# Substitutions in a minibinder against a Peptostreptococcaceae phosphoesterase

The starting design was a 75-residue minibinder with helices and connecting loops. It had no clearly predicted position on its target, a phosphoesterase from Peptostreptococcaceae. All structures and outcomes described here were computed rather than measured.

Target sequence: MKIGFVSDTHGDEESLERAVSFMKDYDAIIHTGDVLSYGYNSPCFLTEYIKTLSNIYFVRGNGDYFDGMTLMNKSIDDFEKIFTFGNLKIFATHGFVHSIEHYKQKASDAKCQILVYGHTHVKKMEKVGDLILLNPGSTSRPRDFIKSFAYLEDDILKLYDLETFEILDQMKVFY

Starting binder: QSLFPPEKDFTEEEKEVSRNLTEVLVENFSGVPDPELAEKGIKRFLQDPSKSDADINAAVLENAFENALEILRNQ

Each step made one or more substitutions in the best binder so far, called the reference, and was compared with it.

## Step 1: N20Y, F29I and F45Q

With N20Y and F29I in helix 1 and F45Q in helix 2, the modelled interface deteriorated. The binder gained one aromatic ring and lost two, but neither version had a reliable placement to explain the result.

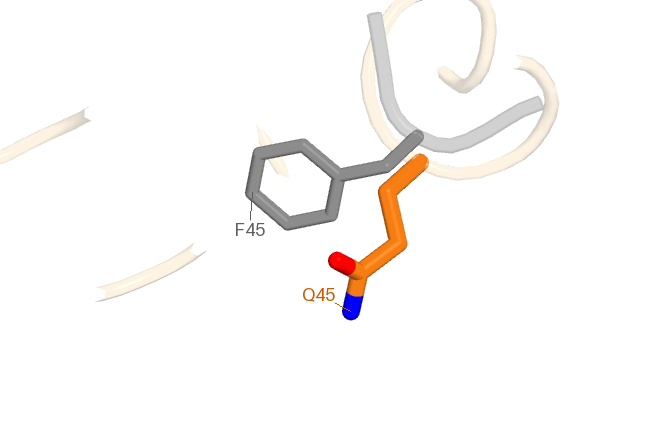
F45Q, with the old binder overlaid on the new pose, the old side chain gray and the new orange; target residues, blue in other close-ups, are too distant to appear. Only one of the repeated predictions is pictured each time, with dashes for its possible hydrogen bonds; a bond that most other predictions lack is treated as absent in the text.

## Step 2: F45Q

F45Q alone also made the modelled interface deteriorate. Placement remained uncertain, but the comparison suggested that a hydrophobic ring suited this position better than a polar amide.

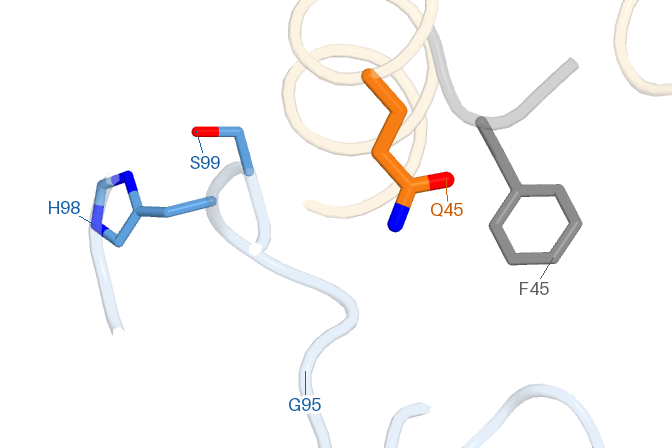
F45Q near target Gly95, His98 and Ser99, with the old binder overlaid on the new pose.

## Step 3: I56V

The modelled interface deteriorated with I56V, which shortened a loop side chain by one carbon. There were no dependable contacts to say why.

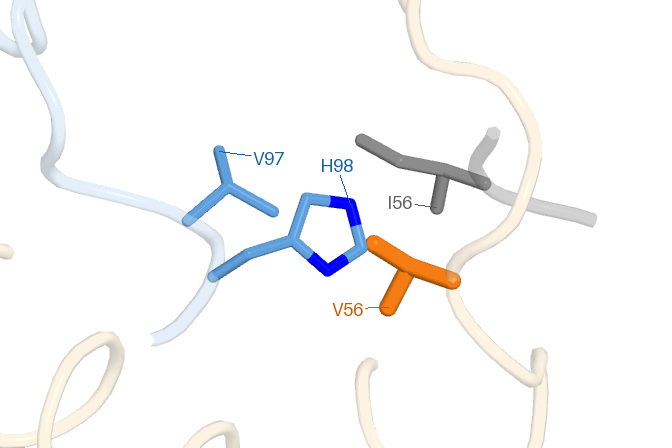
I56V beside target Val97 and His98.

## Step 4: N28A, D53Y and I56Y

Combining N28A in helix 1 with D53Y and I56Y in the loop caused the modelled interface to deteriorate. Removing an amide and adding two bulky rings left the placement unresolved, and the starting design remained the reference.

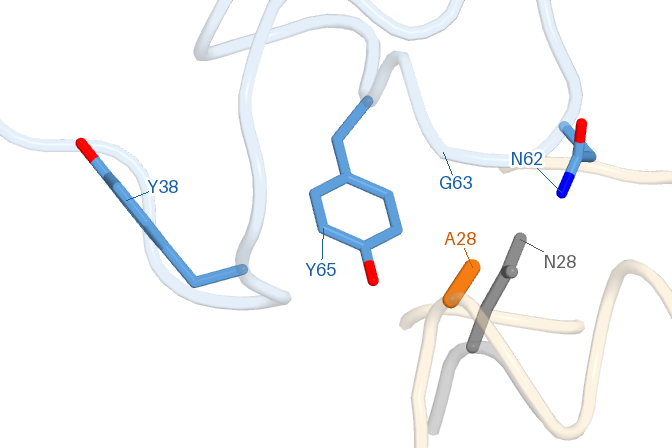
N28A with target Tyr38, Asn62, Gly63 and Tyr65.

## Step 5: N28H, L37E and D48I

With N28H, L37E and D48I, the modelled interface improved greatly. The binder now had a defined position. Its His28 lay against target Tyr38, Gly63 and Tyr65 and hydrogen-bonded to the backbone of Asn62. On helix 2, Ile48 rested on target Phe79, while Glu37 made no consistent contact.

A hydrocarbon side chain plausibly suited the Phe79 ring better than a charged one, although this step could not apportion credit. All three substitutions entered the new reference.

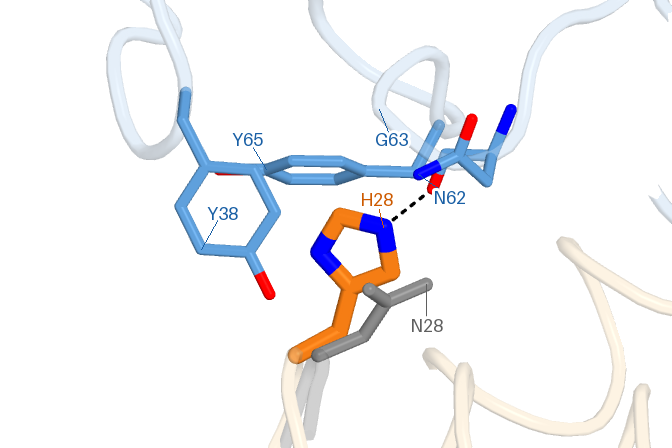
N28H among target Tyr38, Asn62, Gly63 and Tyr65, with the old binder overlaid on the new pose.

## Step 6: N20F, F45A and D55E

The modelled interface deteriorated sharply after N20F, F45A and D55E, and the placement became uncertain. Binder Asn20 had hydrogen-bonded to the backbone of target Val97, which a phenylalanine side chain cannot do. Binder Phe45 had nestled against target Phe79 and Phe96, where alanine would probably leave a gap. Either loss could have mattered, whereas loop residue Asp55 had only grazed target Lys106.

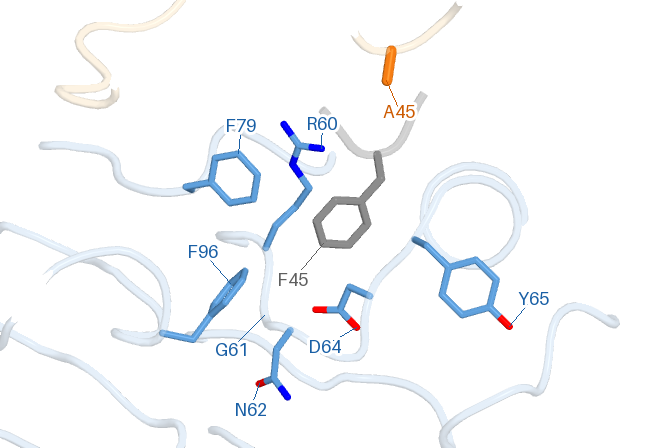
F45A near target Arg60, Phe79 and Phe96, with the variant overlaid on the earlier pose.

## Step 7: V17I, E27Q and F45N

V17I, E27Q and F45N brought a large deterioration in the modelled interface, leaving no reliable placement. On helix 1, Val17 had contacted target Val97 and His98, and Glu27 had bonded to target Tyr38 through its backbone, as glutamine also could. Losing the binder's Phe45 ring was a plausible cause, consistent with step 2 but not isolated here.

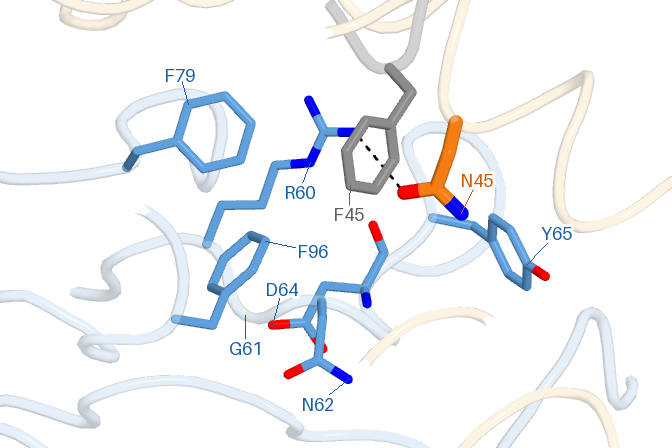
F45N with target Arg60, Asn62, Tyr65, Phe79 and Phe96.

## Step 8: I56V

On this reference, I56V made the modelled interface deteriorate severely. Binder Ile56 had leaned on target Phe79, and with valine the pose was no longer defined. That arrangement may have needed isoleucine's extra reach.

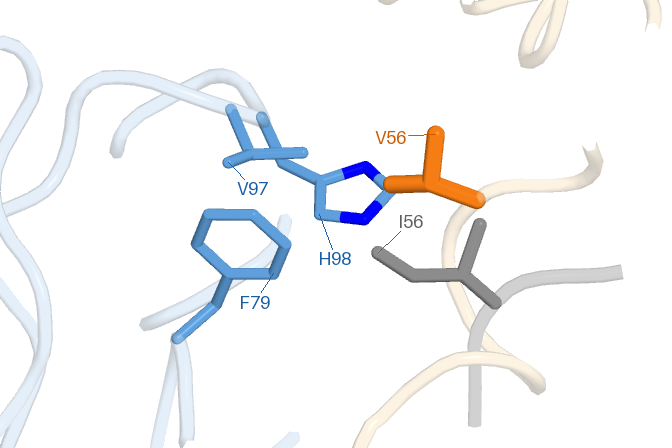
I56V near target Phe79, Val97 and His98.

## Step 9: I48D

Restoring the original aspartate through I48D caused the modelled interface to deteriorate greatly. Binder Ile48 had covered part of target Phe79, and without it the placement was lost. Shielding a carboxylate from water is costly, which could explain the result. This reversal showed that Ile48 was important to the gain in step 5.

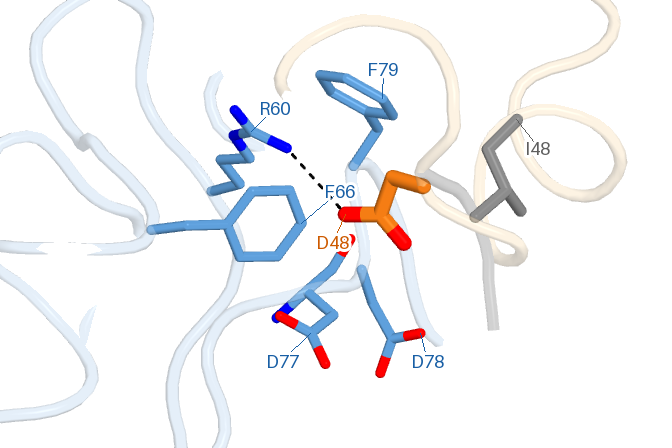
I48D with target Arg60, Phe66, Asp77, Asp78 and Phe79.

## Step 10: V17I, L21F and D55R

Under V17I, L21F and D55R, the modelled interface deteriorated steeply and no clear pose remained. Helix 1 residue Leu21 had only brushed target Phe79, Phe96 and Val97, but light contact need not mean spare room. All three side chains grew, so crowding was one possible explanation.

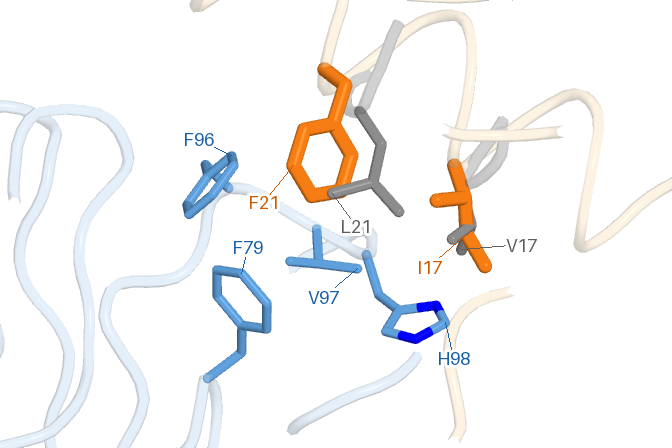
L21F and V17I beside target Phe79, Phe96, Val97 and His98.

## Step 11: H28D

H28D by itself produced a large deterioration in the modelled interface. The binder's histidine had fitted against target Tyr38, Gly63 and Tyr65, whereas the aspartate version had no settled position. In this background, a small carboxylate apparently could not replace the ring's packing.

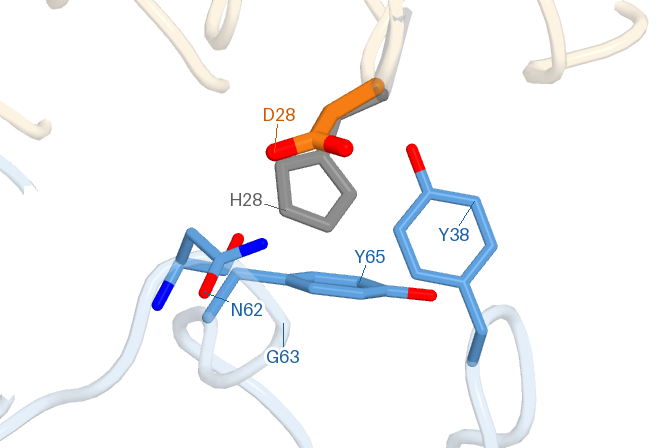
H28D near target Tyr38, Asn62, Gly63 and Tyr65, with the variant overlaid on the earlier pose.

## Step 12: S52Q

The modelled interface deteriorated greatly with S52Q, and the placement became unreliable. In the binder's loop, Ser52 had hydrogen-bonded to target Asp78. Glutamine can also donate hydrogen bonds, but may have been too long for this spot. The step 5 design remained the reference.

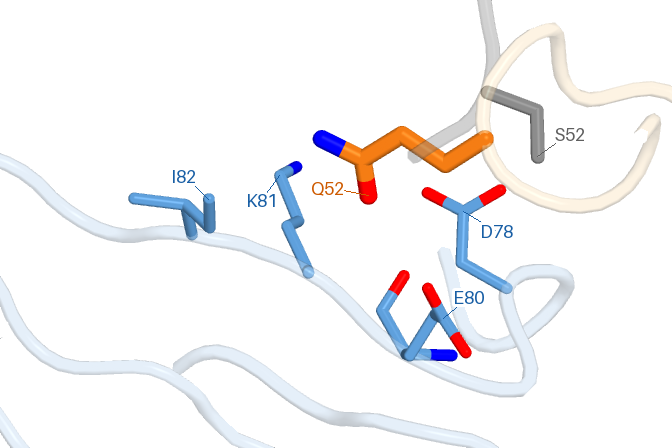
S52Q with target Asp78, Glu80, Lys81 and Ile82.

## Step 13: H28D, P49L and I56V

When H28D, P49L and I56V came together, the modelled interface improved, and the binder shifted. Its Asp28 hydrogen-bonded to target Asn62 and Tyr65. On helix 2, Pro49 had touched target Asp78, while Leu49 now lay against Phe79. Binder residue 56 left Phe79 and, as valine, only skimmed target Val97 and His98.

Elsewhere, binder Glu13 gained a hydrogen bond to target His102, and binder Leu21 and Phe29 gained packing against target Phe96 and Tyr38, respectively. Binder Arg44 lost contact with target Phe66, and binder Phe45 lost both its packing against target Phe79 and its backbone bond to Arg60.

H28D and I56V had each been harmful alone. Leu49 may have compensated by taking over at target Phe79, but P49L was never tried separately, so the gain belonged to the combination, which became the reference.

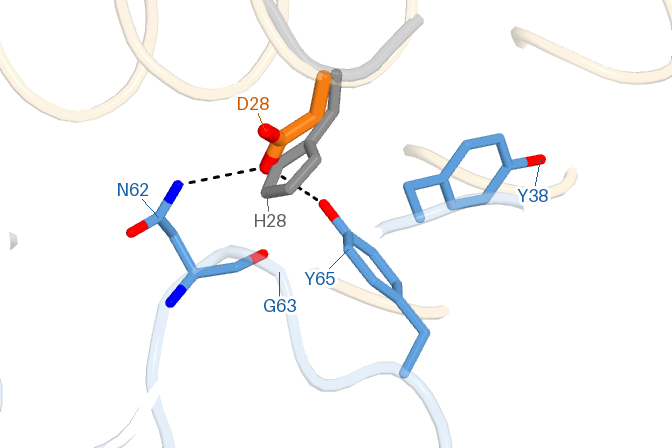
H28D among target Tyr38, Asn62, Gly63 and Tyr65, with the old binder overlaid on the new pose.

## Step 14: N20G, E27A and F29L

N20G, E27A and F29L made the modelled interface deteriorate severely, with no dependable pose. Binder Asn20 had bonded to the target's Val97 backbone, Glu27 had formed a salt bridge with target Arg143, and Phe29 had met target Tyr38 and Tyr65. Losing the amide, charge or ring could each have contributed, and glycine may also have loosened helix 1.

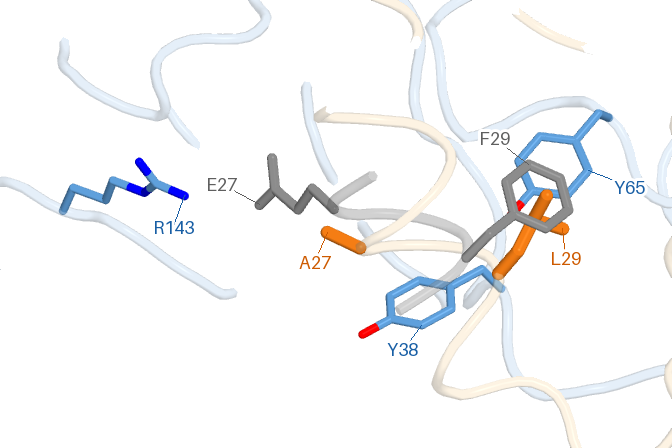
F29L and E27A with target Tyr38, Tyr65 and Arg143.

## Step 15: V17I, E37L and D55R

After V17I, E37L and D55R, the modelled interface deteriorated greatly, although the pose stayed defined. Binder Ile17 kept valine's contacts with target Val97 and His98, and position 37 still had no consistent partner. Binder Asp55 had lightly touched target His98, whereas Arg55 sat near target Lys106, suggesting repulsion between positive charges.

Contacts also disappeared elsewhere: binder Asp28 lost its bond to target Tyr65, and binder Glu16 and Val32 no longer packed against target Ser99 and Tyr38, respectively.

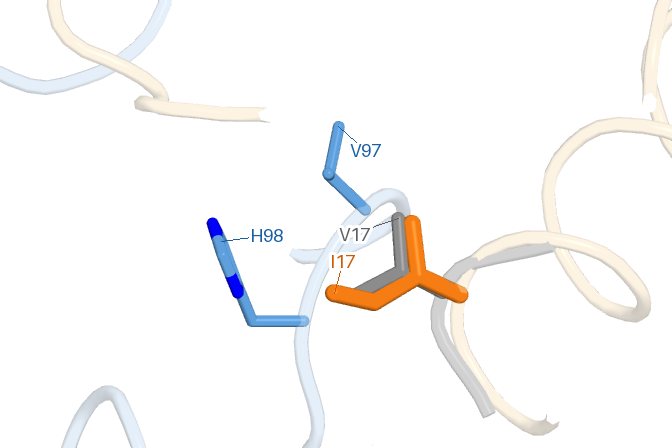
V17I beside target Val97 and His98.

## Step 16: E16S

With E16S in helix 1, the modelled interface improved. Binder Glu16 had pressed against target Ser99, while Ser16 only grazed Val97 and Ser99. Binder Glu13 gained hydrogen bonds to the side chain and backbone of target Ser99, and exchanged its bond to His102 for packing. The smaller residue probably made room for this neighbour one helical turn away. E16S was carried into the reference.

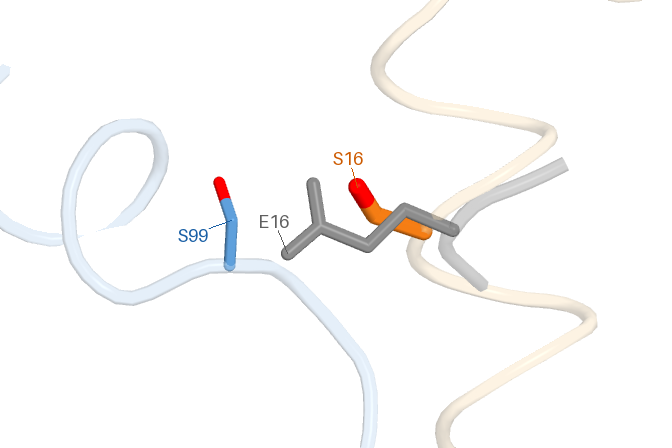
E16S next to target Ser99.

## Step 17: L21Y, E27Q and F29Y

L21Y, E27Q and F29Y led to a large deterioration in the modelled interface and an uncertain placement. Binder Leu21 had fitted against target Phe96 and Val97, and Phe29 against target Tyr38 and Tyr65. The new tyrosines added bulk and hydroxyl groups, while E27Q removed the charge that paired with target Arg143. Any of these could have been responsible.

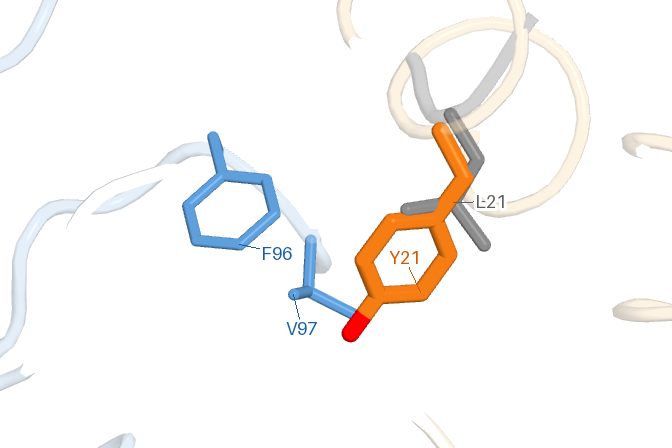
L21Y near target Phe96 and Val97, with the variant overlaid on the earlier pose.

## Step 18: D28P, L49F and D53H

The modelled interface deteriorated sharply with D28P, L49F and D53H, leaving the pose undefined. Proline could not reproduce binder Asp28's bonds to target Asn62 and Tyr65 and may have distorted helix 1, while Phe49 may have crowded target Phe79. D53H removed a negative loop charge near target Asp78, but also replaced a side chain that had bonded to the Phe79 backbone.

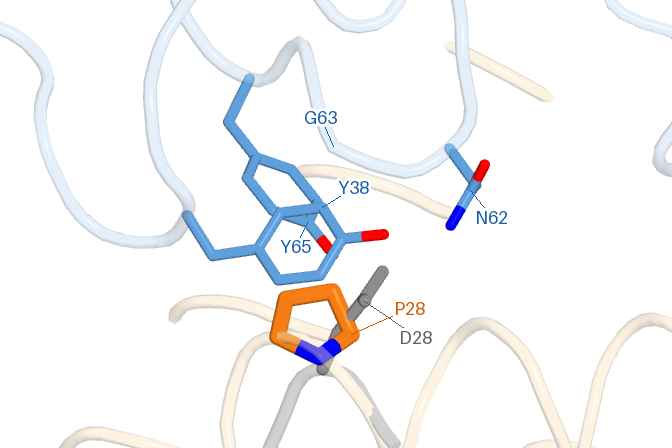
D28P with target Tyr38, Asn62, Gly63 and Tyr65.

## The final design

The best design came from step 16 and carried E16S, N28D, L37E, D48I, P49L and I56V. Its modelled interface was confidently predicted and greatly improved over the start.

Final binder: QSLFPPEKDFTEEEKSVSRNLTEVLVEDFSGVPDPEEAEKGIKRFLQILSKSDADVNAAVLENAFENALEILRNQ

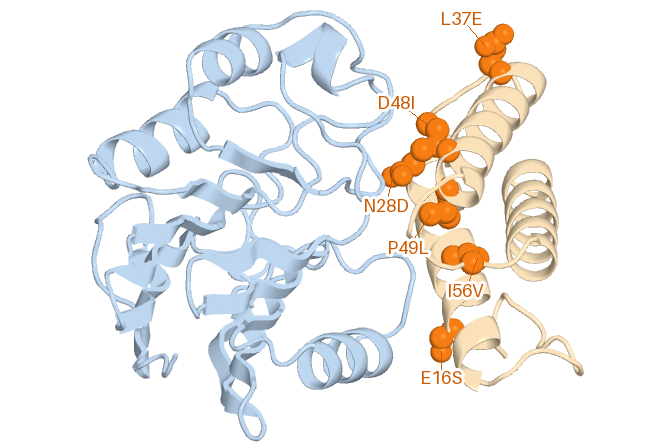
The final complex, with the target pale blue, the binder pale orange and side chains that differ from the start as orange spheres.

## What this target wants from a binder

The predictions favored hydrophobic side chains over the target's aromatic and nonpolar patches. Binder Ile48 and Leu49 covered target Phe79, and binder Val17, Leu21 and Val24 lined the target's Phe96 to His98 stretch. Binder Phe45 met target Asn62, Tyr65 and Phe96, while binder Phe29 and Val32 lay against target Tyr38.

Around that packing, they favored well-placed polar partners: binder Glu13 for target His98 and Ser99, Asn20 for the target's Val97 backbone, and Glu27 for target Arg143. Binder Asp28 suited target Asn62 and Tyr65, though it was favored only alongside P49L and I56V. In the binder's loop, Ser52 touched target Phe79, Asp53 bonded to that residue's backbone, and the backbones of Ala54 and Asp55 bonded to target His98. A small serine was preferred to glutamate at binder position 16.

Single substitutions argued against aspartate at binder position 48 and glutamine at 45 or 52. Less directly, combined substitutions argued against aromatic rings at 20 or 21, proline at 28, arginine at 55 and loss of the charge at 27. These predicted preferences should be rechecked whenever the binder's pose shifts.